# Designing a minibinder against ribosomal protein uS11

The binder covered a surface of uS11, a protein of the bacterial small ribosomal subunit, where an exposed strand ran beside a helix bearing both charged and hydrophobic side chains. All structures and binding effects here were computed, not measured.

Target sequence: MAKKQKKQKRTVTKGIVHILSTFNNTIVTVTDEQGNTLVWESGGTVGFKGTRKSTPYAAQLAAQKAMKRAIQEYGLQEVEVRIKGAGAGRESALRAVFASGVKVNVIRDITPIPHNGCRPPAKRRV

Starting binder, 80 residues: ERQIYKLELNGLPFYAIFQLYLDYLENEKGYSDEDFRNARFERKGDSVHIIFDVRGDRYIIILPARYERDARRHLRRLQQ

Folding the sequences together gives this model.
Amino acid sequence: MAKKQKKQKRTVTKGIVHILSTFNNTIVTVTDEQGNTLVWESGGTVGFKGTRKSTPYAAQLAAQKAMKRAIQEYGLQEVEVRIKGAGAGRESALRAVFASGVKVNVIRDITPIPHNGCRPPAKRRV
Amino acid sequence: ERQIYKLELNGLPFYAIFQLYLDYLENEKGYSDEDFRNARFERKGDSVHIIFDVRGDRYIIILPARYERDARRHLRRLQQ
Repeated sequence: MAKKQKKQKRTVTKGIVHILSTFNNTIVTVTDEQGNTLVWESGGTVGFKGTRKSTPYAAQLAAQKAMKRAIQEYGLQEVEVRIKGAGAGRESALRAVFASGVKVNVIRDITPIPHNGCRPPAKRRV
Repeated sequence: ERQIYKLELNGLPFYAIFQLYLDYLENEKGYSDEDFRNARFERKGDSVHIIFDVRGDRYIIILPARYERDARRHLRRLQQ
């Protein structure tokens, strides 16, 4: 039984879903267009510990819960998704965002990739 | 005017993410593979933009330019 809400939350129909997927955890944060946090969930907040926090299943549950809360509490309807990191839960969290029913306008993989300053050595060159 | 949709991705897994996005579009908008049959490629610095104009909207995949050849190969397979 949900407790009665005393404070009316503002409506945020367009937001940003931030998926941080590291080898240790997946964190799903939903913000407004200015980056102010509305809700967040993680592998830890959905009940996993240790390396299980970075599994695809933990990522799926974190994204599901974050999106459900953002939709129910703020009326979220459409999003940009920003993905950072190369953890195992990357696609699973994204799939859960799609399944939540929000309109997805943009997906950005913002994982830093060295452009200059690091050249992979050729195996045959000395 | 028109809605612009972007997938700004970092490399070879783009096909998995794009396939997930196409499944999402099929479920949400009723689109089919026919709606995404004509890709235009534009090189912009170290990136390539793959552009689809679909029913008045625009869908753009942005990849590192080094993946352009692989992207063309994968997209041809999707355009049956």

Initially, binder Lys6 and Glu8 formed backbone hydrogen bonds along target Asn105, Ile107 and Asp109, while the binder's first helix lay across target Glu91, Leu94, Phe98 and Val104. Each variant was made from the best binder so far, called the parent, and compared with it.

## The margins of the interface

The first variant changed leucine 12 to glutamate, at a loop position without a lasting target contact. Scored against the target, it showed a gain in predicted affinity and became the parent. Glu12 only grazed target Arg90, but binder Ala16, Ile17 and Leu20 gained packing along the target helix. Attraction between opposite charges may have helped.

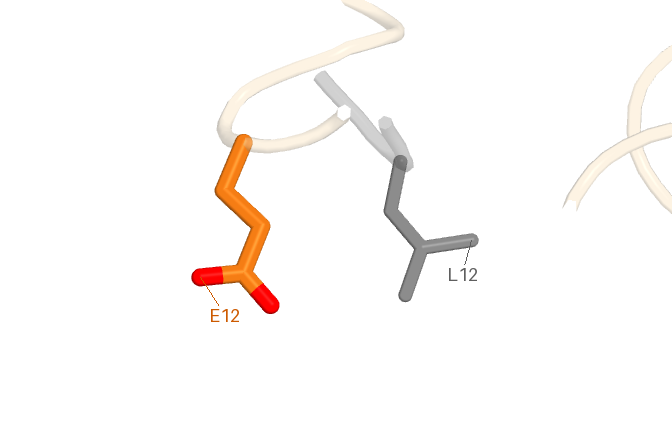
Leucine 12 to glutamate, overlaid on the new pose, with the old side chain gray and the new orange; target residues, blue in other close-ups, were too distant to draw. Only one of the repeated predictions is pictured each time, with dashes for its possible hydrogen bonds; some don't hold up in repeat predictions, and the text doesn't count them.

Changing aspartate 53 to asparagine altered a third-strand residue that did not engage the target. It left the modelled hold tighter and was kept. Asn53 made no steady contact either, although binder Pro13 gained a backbone hydrogen bond to target Arg90. Local contacts did not explain the gain.

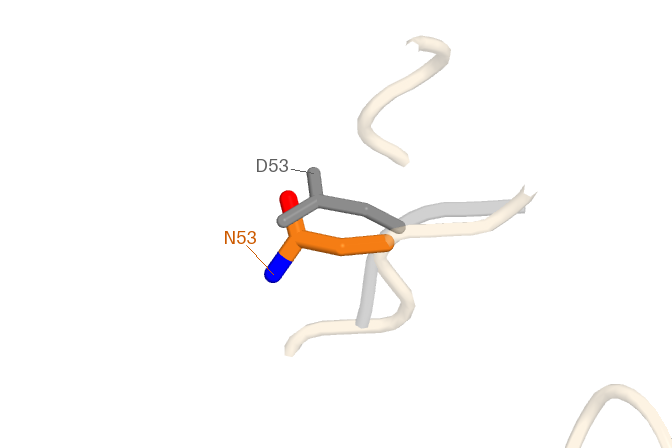
Aspartate 53 to asparagine, overlaid on the new pose, with no target residue near enough to draw.

## The first helix and its surroundings

Next came alanine 16 to glycine with tyrosine 21 to phenylalanine. Ala16 had rested on target Glu91; Tyr21 had touched target Phe98, Val104 and Ile107 and hydrogen-bonded to the backbone of Val104 and Asn105. Relative to the parent, predicted binding deteriorated. Phe21 retained only the Phe98 and Ile107 contacts, and Gly16 scarcely reached Glu91. Either the missing hydroxyl or glycine's tendency to loosen helices could have been responsible.

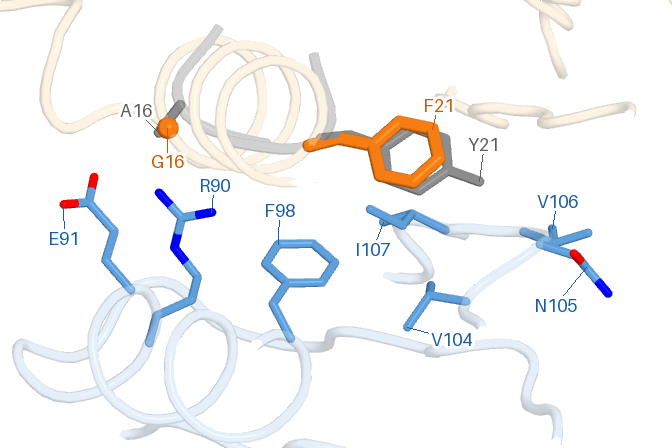
Tyrosine 21 to phenylalanine and alanine 16 to glycine, with target Glu91, Phe98, Val104 and Ile107.

Another variant combined proline 13 to glutamate, tyrosine 21 to valine and tyrosine 67 to arginine. The old residues had met target Arg90, the Phe98 patch and, faintly, Asp109, respectively. The result was a large loss in predicted affinity. No reliable bound arrangement emerged. Valine may have been too short to replace the ring, but its effect was not isolated.

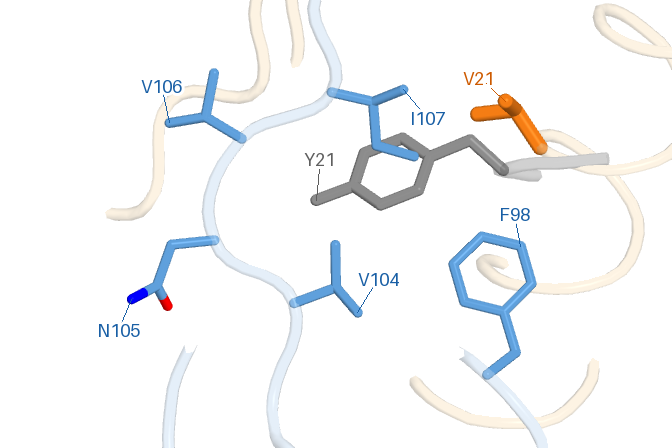
Tyrosine 21 to valine, beside target Phe98, Val104 and Ile107.

Leucine 20 to tyrosine came with arginine 66 to aspartate. Leu20 had lain against target Glu91, Leu94 and Arg95, and Arg66 against target Ile113. The pair left the modelled hold much looser. The binder shifted, Tyr20 lacked the Leu94 contact, Asp66 only brushed Ile113, and binder Pro13 lost its hydrogen bond. A bulky ring may have fitted poorly between the helices, though the charge reversal could also have mattered.

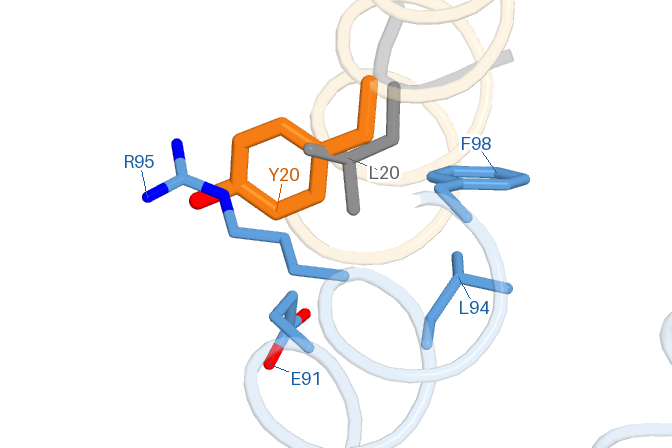
Leucine 20 to tyrosine, with target Glu91, Leu94, Arg95 and Phe98.

Tyrosine 21 to isoleucine and tyrosine 59 to proline replaced rings that had touched the target's Phe98 patch and Lys103, respectively. Predicted binding deteriorated sharply. The binder could not be placed with confidence. Besides the loss of aromatic packing, proline may have disrupted the fourth strand, since it lacks a backbone amide hydrogen.

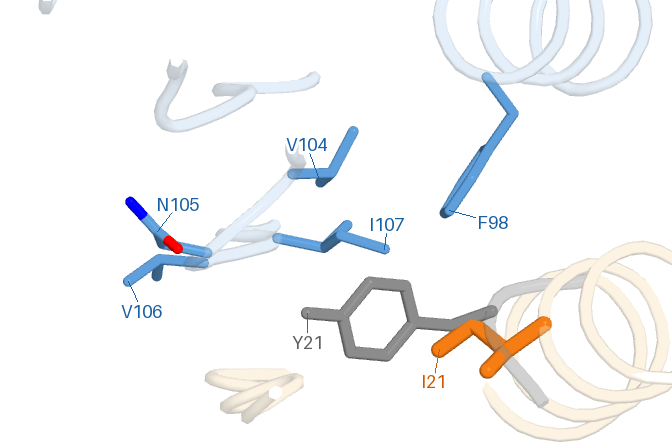
Tyrosine 21 to isoleucine, near target Phe98, Val104 and Ile107.

Proline 13 to tryptophan and tyrosine 21 to tryptophan revisited the contacts with target Arg90 and the Phe98 patch. Computed affinity was about the same, and the parent stayed. Trp21 touched only target Ile107, whereas Trp13 lay against target Ile83, Arg90 and Glu91 and hydrogen-bonded to Asp109. Gains at one site may have offset losses at the other.

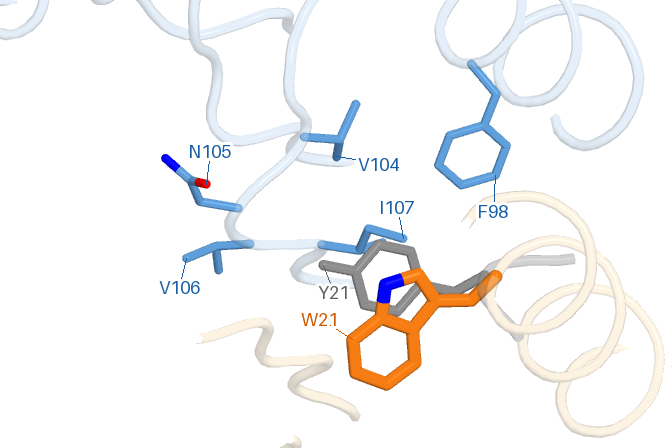
Tyrosine 21 to tryptophan, with target Phe98, Val104 and Ile107.

Tyrosine 21 to arginine, made alone, replaced the ring that had bridged target Phe98, Val104 and Ile107. It left the predicted hold far looser. No dependable pose remained. Being a single change, this was the clearest suggestion that the hydrophobic patch suited an aromatic ring better than a flexible, charged chain.

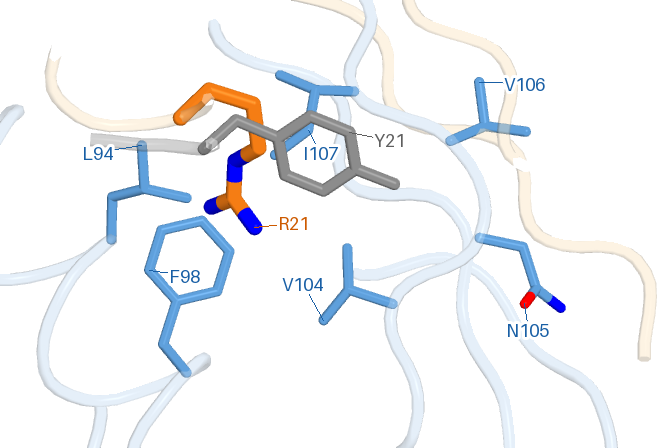
Tyrosine 21 to arginine, laid onto the parent's pose beside target Leu94, Phe98, Val104 and Ile107.

## The strand edge and the facing helices

Lysine 29 to tyrosine accompanied isoleucine 60 to leucine. Lys29 had grazed target Lys103. In this parent, Ile60 touched target Val106 and paired with the backbone of Asn105 and Ile107, the role originally held by binder Lys6. Predicted binding deteriorated greatly. Both new residues preserved the old contacts, and although binder Pro13 lost its hydrogen bond, little explained so large a drop.

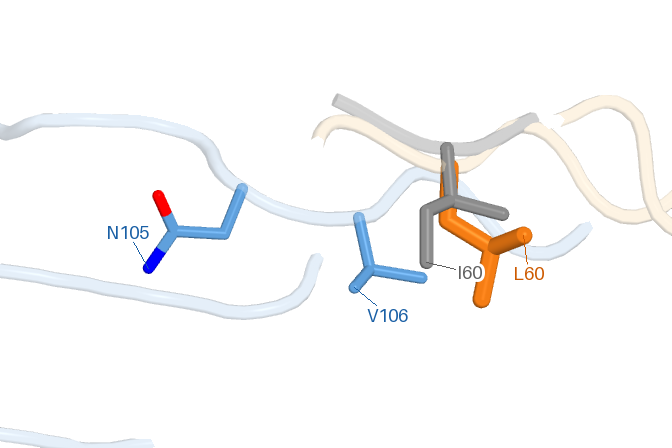
Isoleucine 60 to leucine, beside target Asn105 and Val106.

Glycine 11 to alanine, leucine 20 to alanine and aspartate 33 to arginine came together. Only Leu20 had made steady contacts, with target Glu91, Leu94 and Arg95. The variant gained predicted affinity and became the parent. Ala20 kept the Arg95 contact, and binder Asp23 formed a salt bridge to that same arginine. The smaller side chain perhaps made room for this pairing, though the other changes could have acted indirectly.

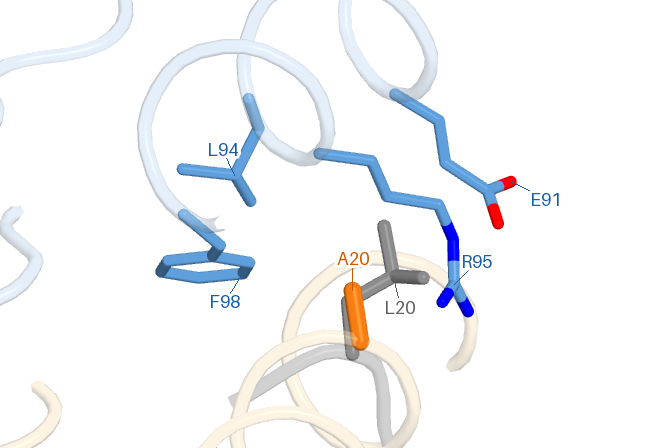
Leucine 20 to alanine, with target Glu91, Leu94, Arg95 and Phe98.

Tyrosine 24 to aspartate was paired with isoleucine 61 to tryptophan. Tyr24 had covered target Phe98 and Val104, hydrogen-bonding to the latter's backbone, while Ile61 had skimmed target Ile107. The modelled hold became much looser. No trustworthy placement was found. A charge on the hydrophobic patch, crowding by tryptophan, or both could have been the cause.

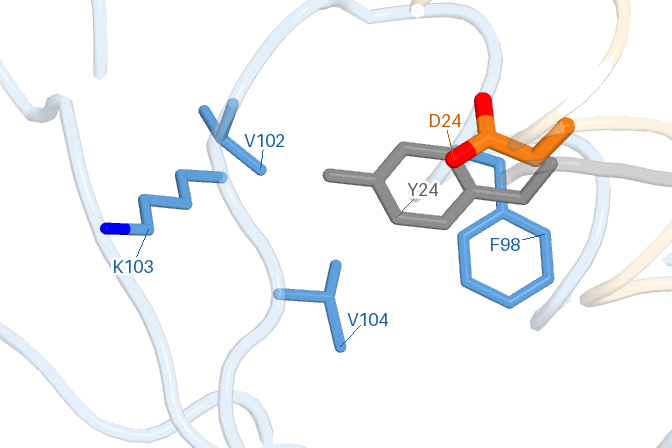
Tyrosine 24 to aspartate, with target Phe98, Val102, Lys103 and Val104.

Alanine 16 to proline and isoleucine 17 to leucine followed. Ala16 had lightly touched target Glu91, and Ile17 had nestled among target Ile83, Arg90, Leu94 and Asp109. Predicted binding improved, and both changes were kept. Leu17 retained those partners, Pro16 settled against Glu91, and binder Ile61 against target Ile107. Proline can suit the start of a helix and leucine favors helices more than isoleucine does, so either may have steadied this segment.

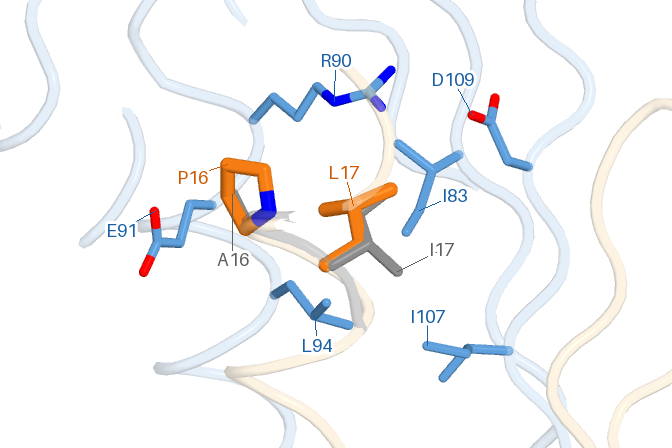
Isoleucine 17 to leucine and alanine 16 to proline, with target Ile83, Arg90, Glu91, Leu94 and Asp109.

Glutamine 19 to arginine and glutamate 28 to isoleucine altered residues that had just reached target Arg95 and Phe98, respectively. Computed affinity rose, making this the parent. Arg19 remained marginal, but Ile28 now rested against Phe98. Replacing a charge with a hydrocarbon beside that ring plausibly helped, although the changes were not tested separately.

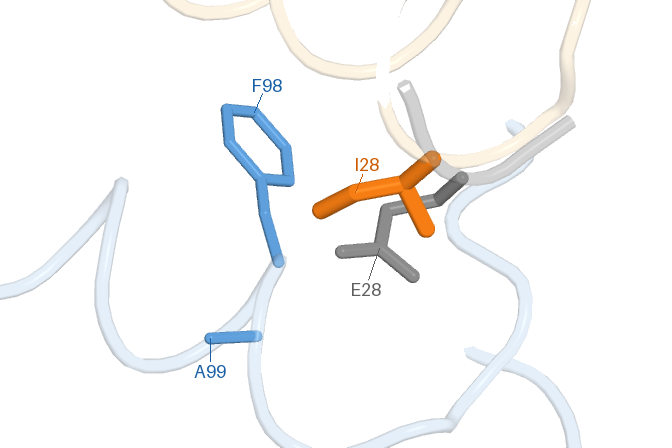
Glutamate 28 to isoleucine, beside target Phe98 and Ala99.

## The scaffold, the first strand and the rim

Tyrosine 31 to isoleucine, valine 48 to asparagine and arginine 77 to isoleucine all involved positions without stable target contacts. They left the predicted hold tighter and were carried forward. None of the new residues engaged the target, but the pose moved. Binder Tyr5 regained target Lys103 and Asn105, and binder Lys6 again paired with Asn105. Binder Pro13 lost its hydrogen bond, and Leu17 left target Leu94 and Asp109. The benefit was presumably indirect, perhaps through favoring first-strand pairing.

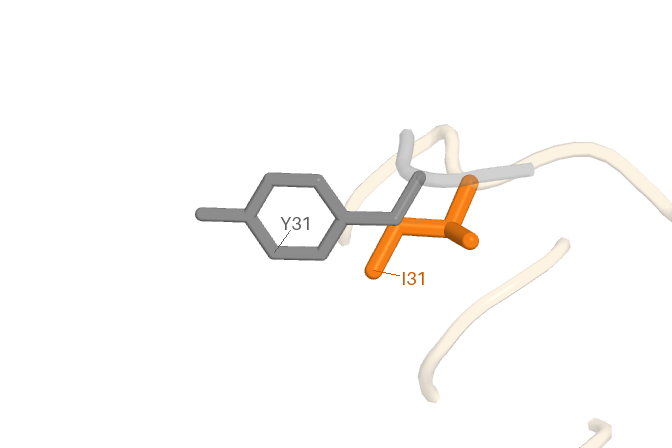
Tyrosine 31 to isoleucine, with no target residue within drawing range.

Glutamate 8 to asparagine, leucine 9 to phenylalanine and leucine 17 to valine were then combined. Glu8 had paired with the backbone of target Ile107 and Asp109 and formed a salt bridge with Arg108. Leu9 had brushed target Asp109, and Leu17 had met target Ile83, Arg90 and Glu91. Predicted binding deteriorated steeply. In a shifted pose, Asn8 and Phe9 had no steady partners, Val17 touched target Ile83 and Leu94, and binder Lys6 lost its pairing with target Asn105. Removing the salt bridge may have helped unseat the strand.

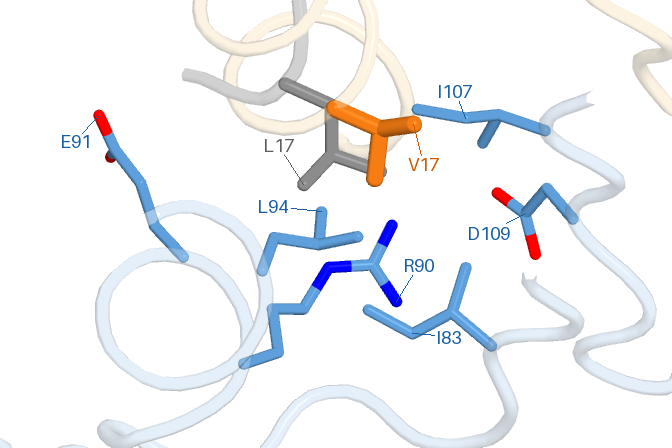
Leucine 17 to valine, with target Ile83, Arg90, Glu91 and Leu94.

Leucine 7 to phenylalanine came with proline 16 to isoleucine. Leu7 had leaned on target Ile107, while Pro16 by now only grazed target Glu91. The variant lost predicted affinity. Phe7 and Ile16 packed against those same partners, but binder Leu17 lost target Ile83. The added bulk may have nudged the helix from its seat.

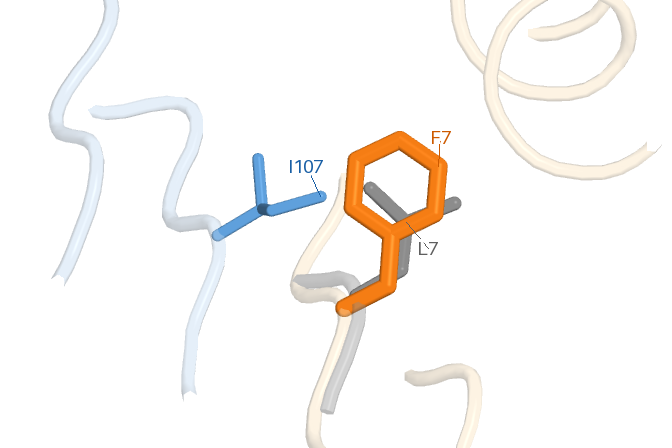
Leucine 7 to phenylalanine, beside target Ile107.

Isoleucine 28 to arginine replaced a side chain resting on target Phe98. It left the modelled hold essentially as it was, and the parent was retained. Arg28 lay against target Ala99 instead. This rim position probably let arginine pack with its hydrocarbon stem while keeping its charge exposed.

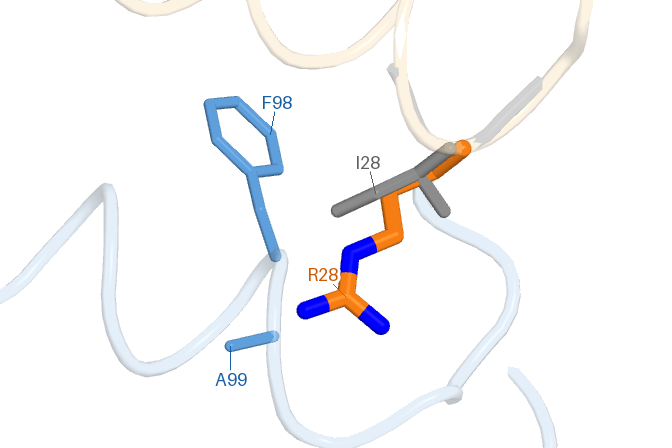
Isoleucine 28 to arginine, with target Phe98 and Ala99.

## The whole interface

The best design was the parent established by the changes at positions 31, 48 and 77. It carried Ala11, Glu12, Pro16, Leu17, Arg19, Ala20, Ile28, Ile31, Arg33, Asn48, Asn53 and Ile77. Its interface was confidently modelled, and its predicted binding was far better than at the start.

Final sequence: ERQIYKLELNAEPFYPLFRAYLDYLENIKGISREDFRNARFERKGDSNHIIFNVRGDRYIIILPARYERDARRHLRILQQ

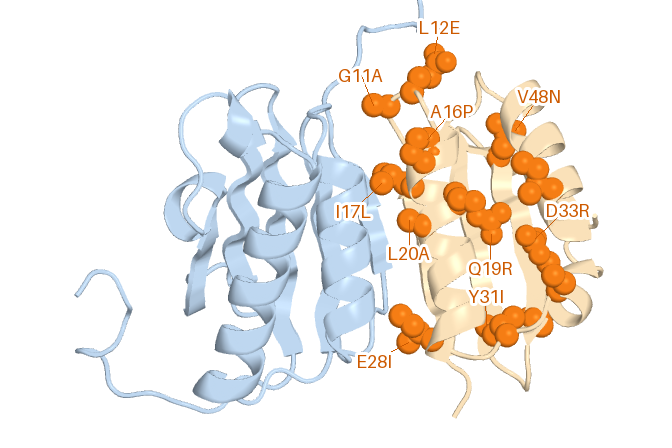
The final complex, with the target pale blue, the binder pale orange and side chains differing from the start as orange spheres.

The predictions favored a binder strand paired along target Asn105 to Asp109 through positions 6 and 8, with leucine at 7 and a glutamate at 8 facing target Arg108. On the binder helix, they favored tyrosines at 21 and 24 over target Phe98, where ring packing persisted in the final design although the earlier hydrogen bonds did not. The preferred combination also placed proline at 16, leucine at 17 against target Ile83, a small residue at 20 and an aspartate at 23 opposite target Arg95. Position 28 accepted either isoleucine or arginine.

The predictions most clearly disfavored arginine at binder position 21. Combined changes also argued, less directly, against removing either tyrosine ring, adding bulk at 7 or 20, losing the charge at 8, or putting proline in a strand.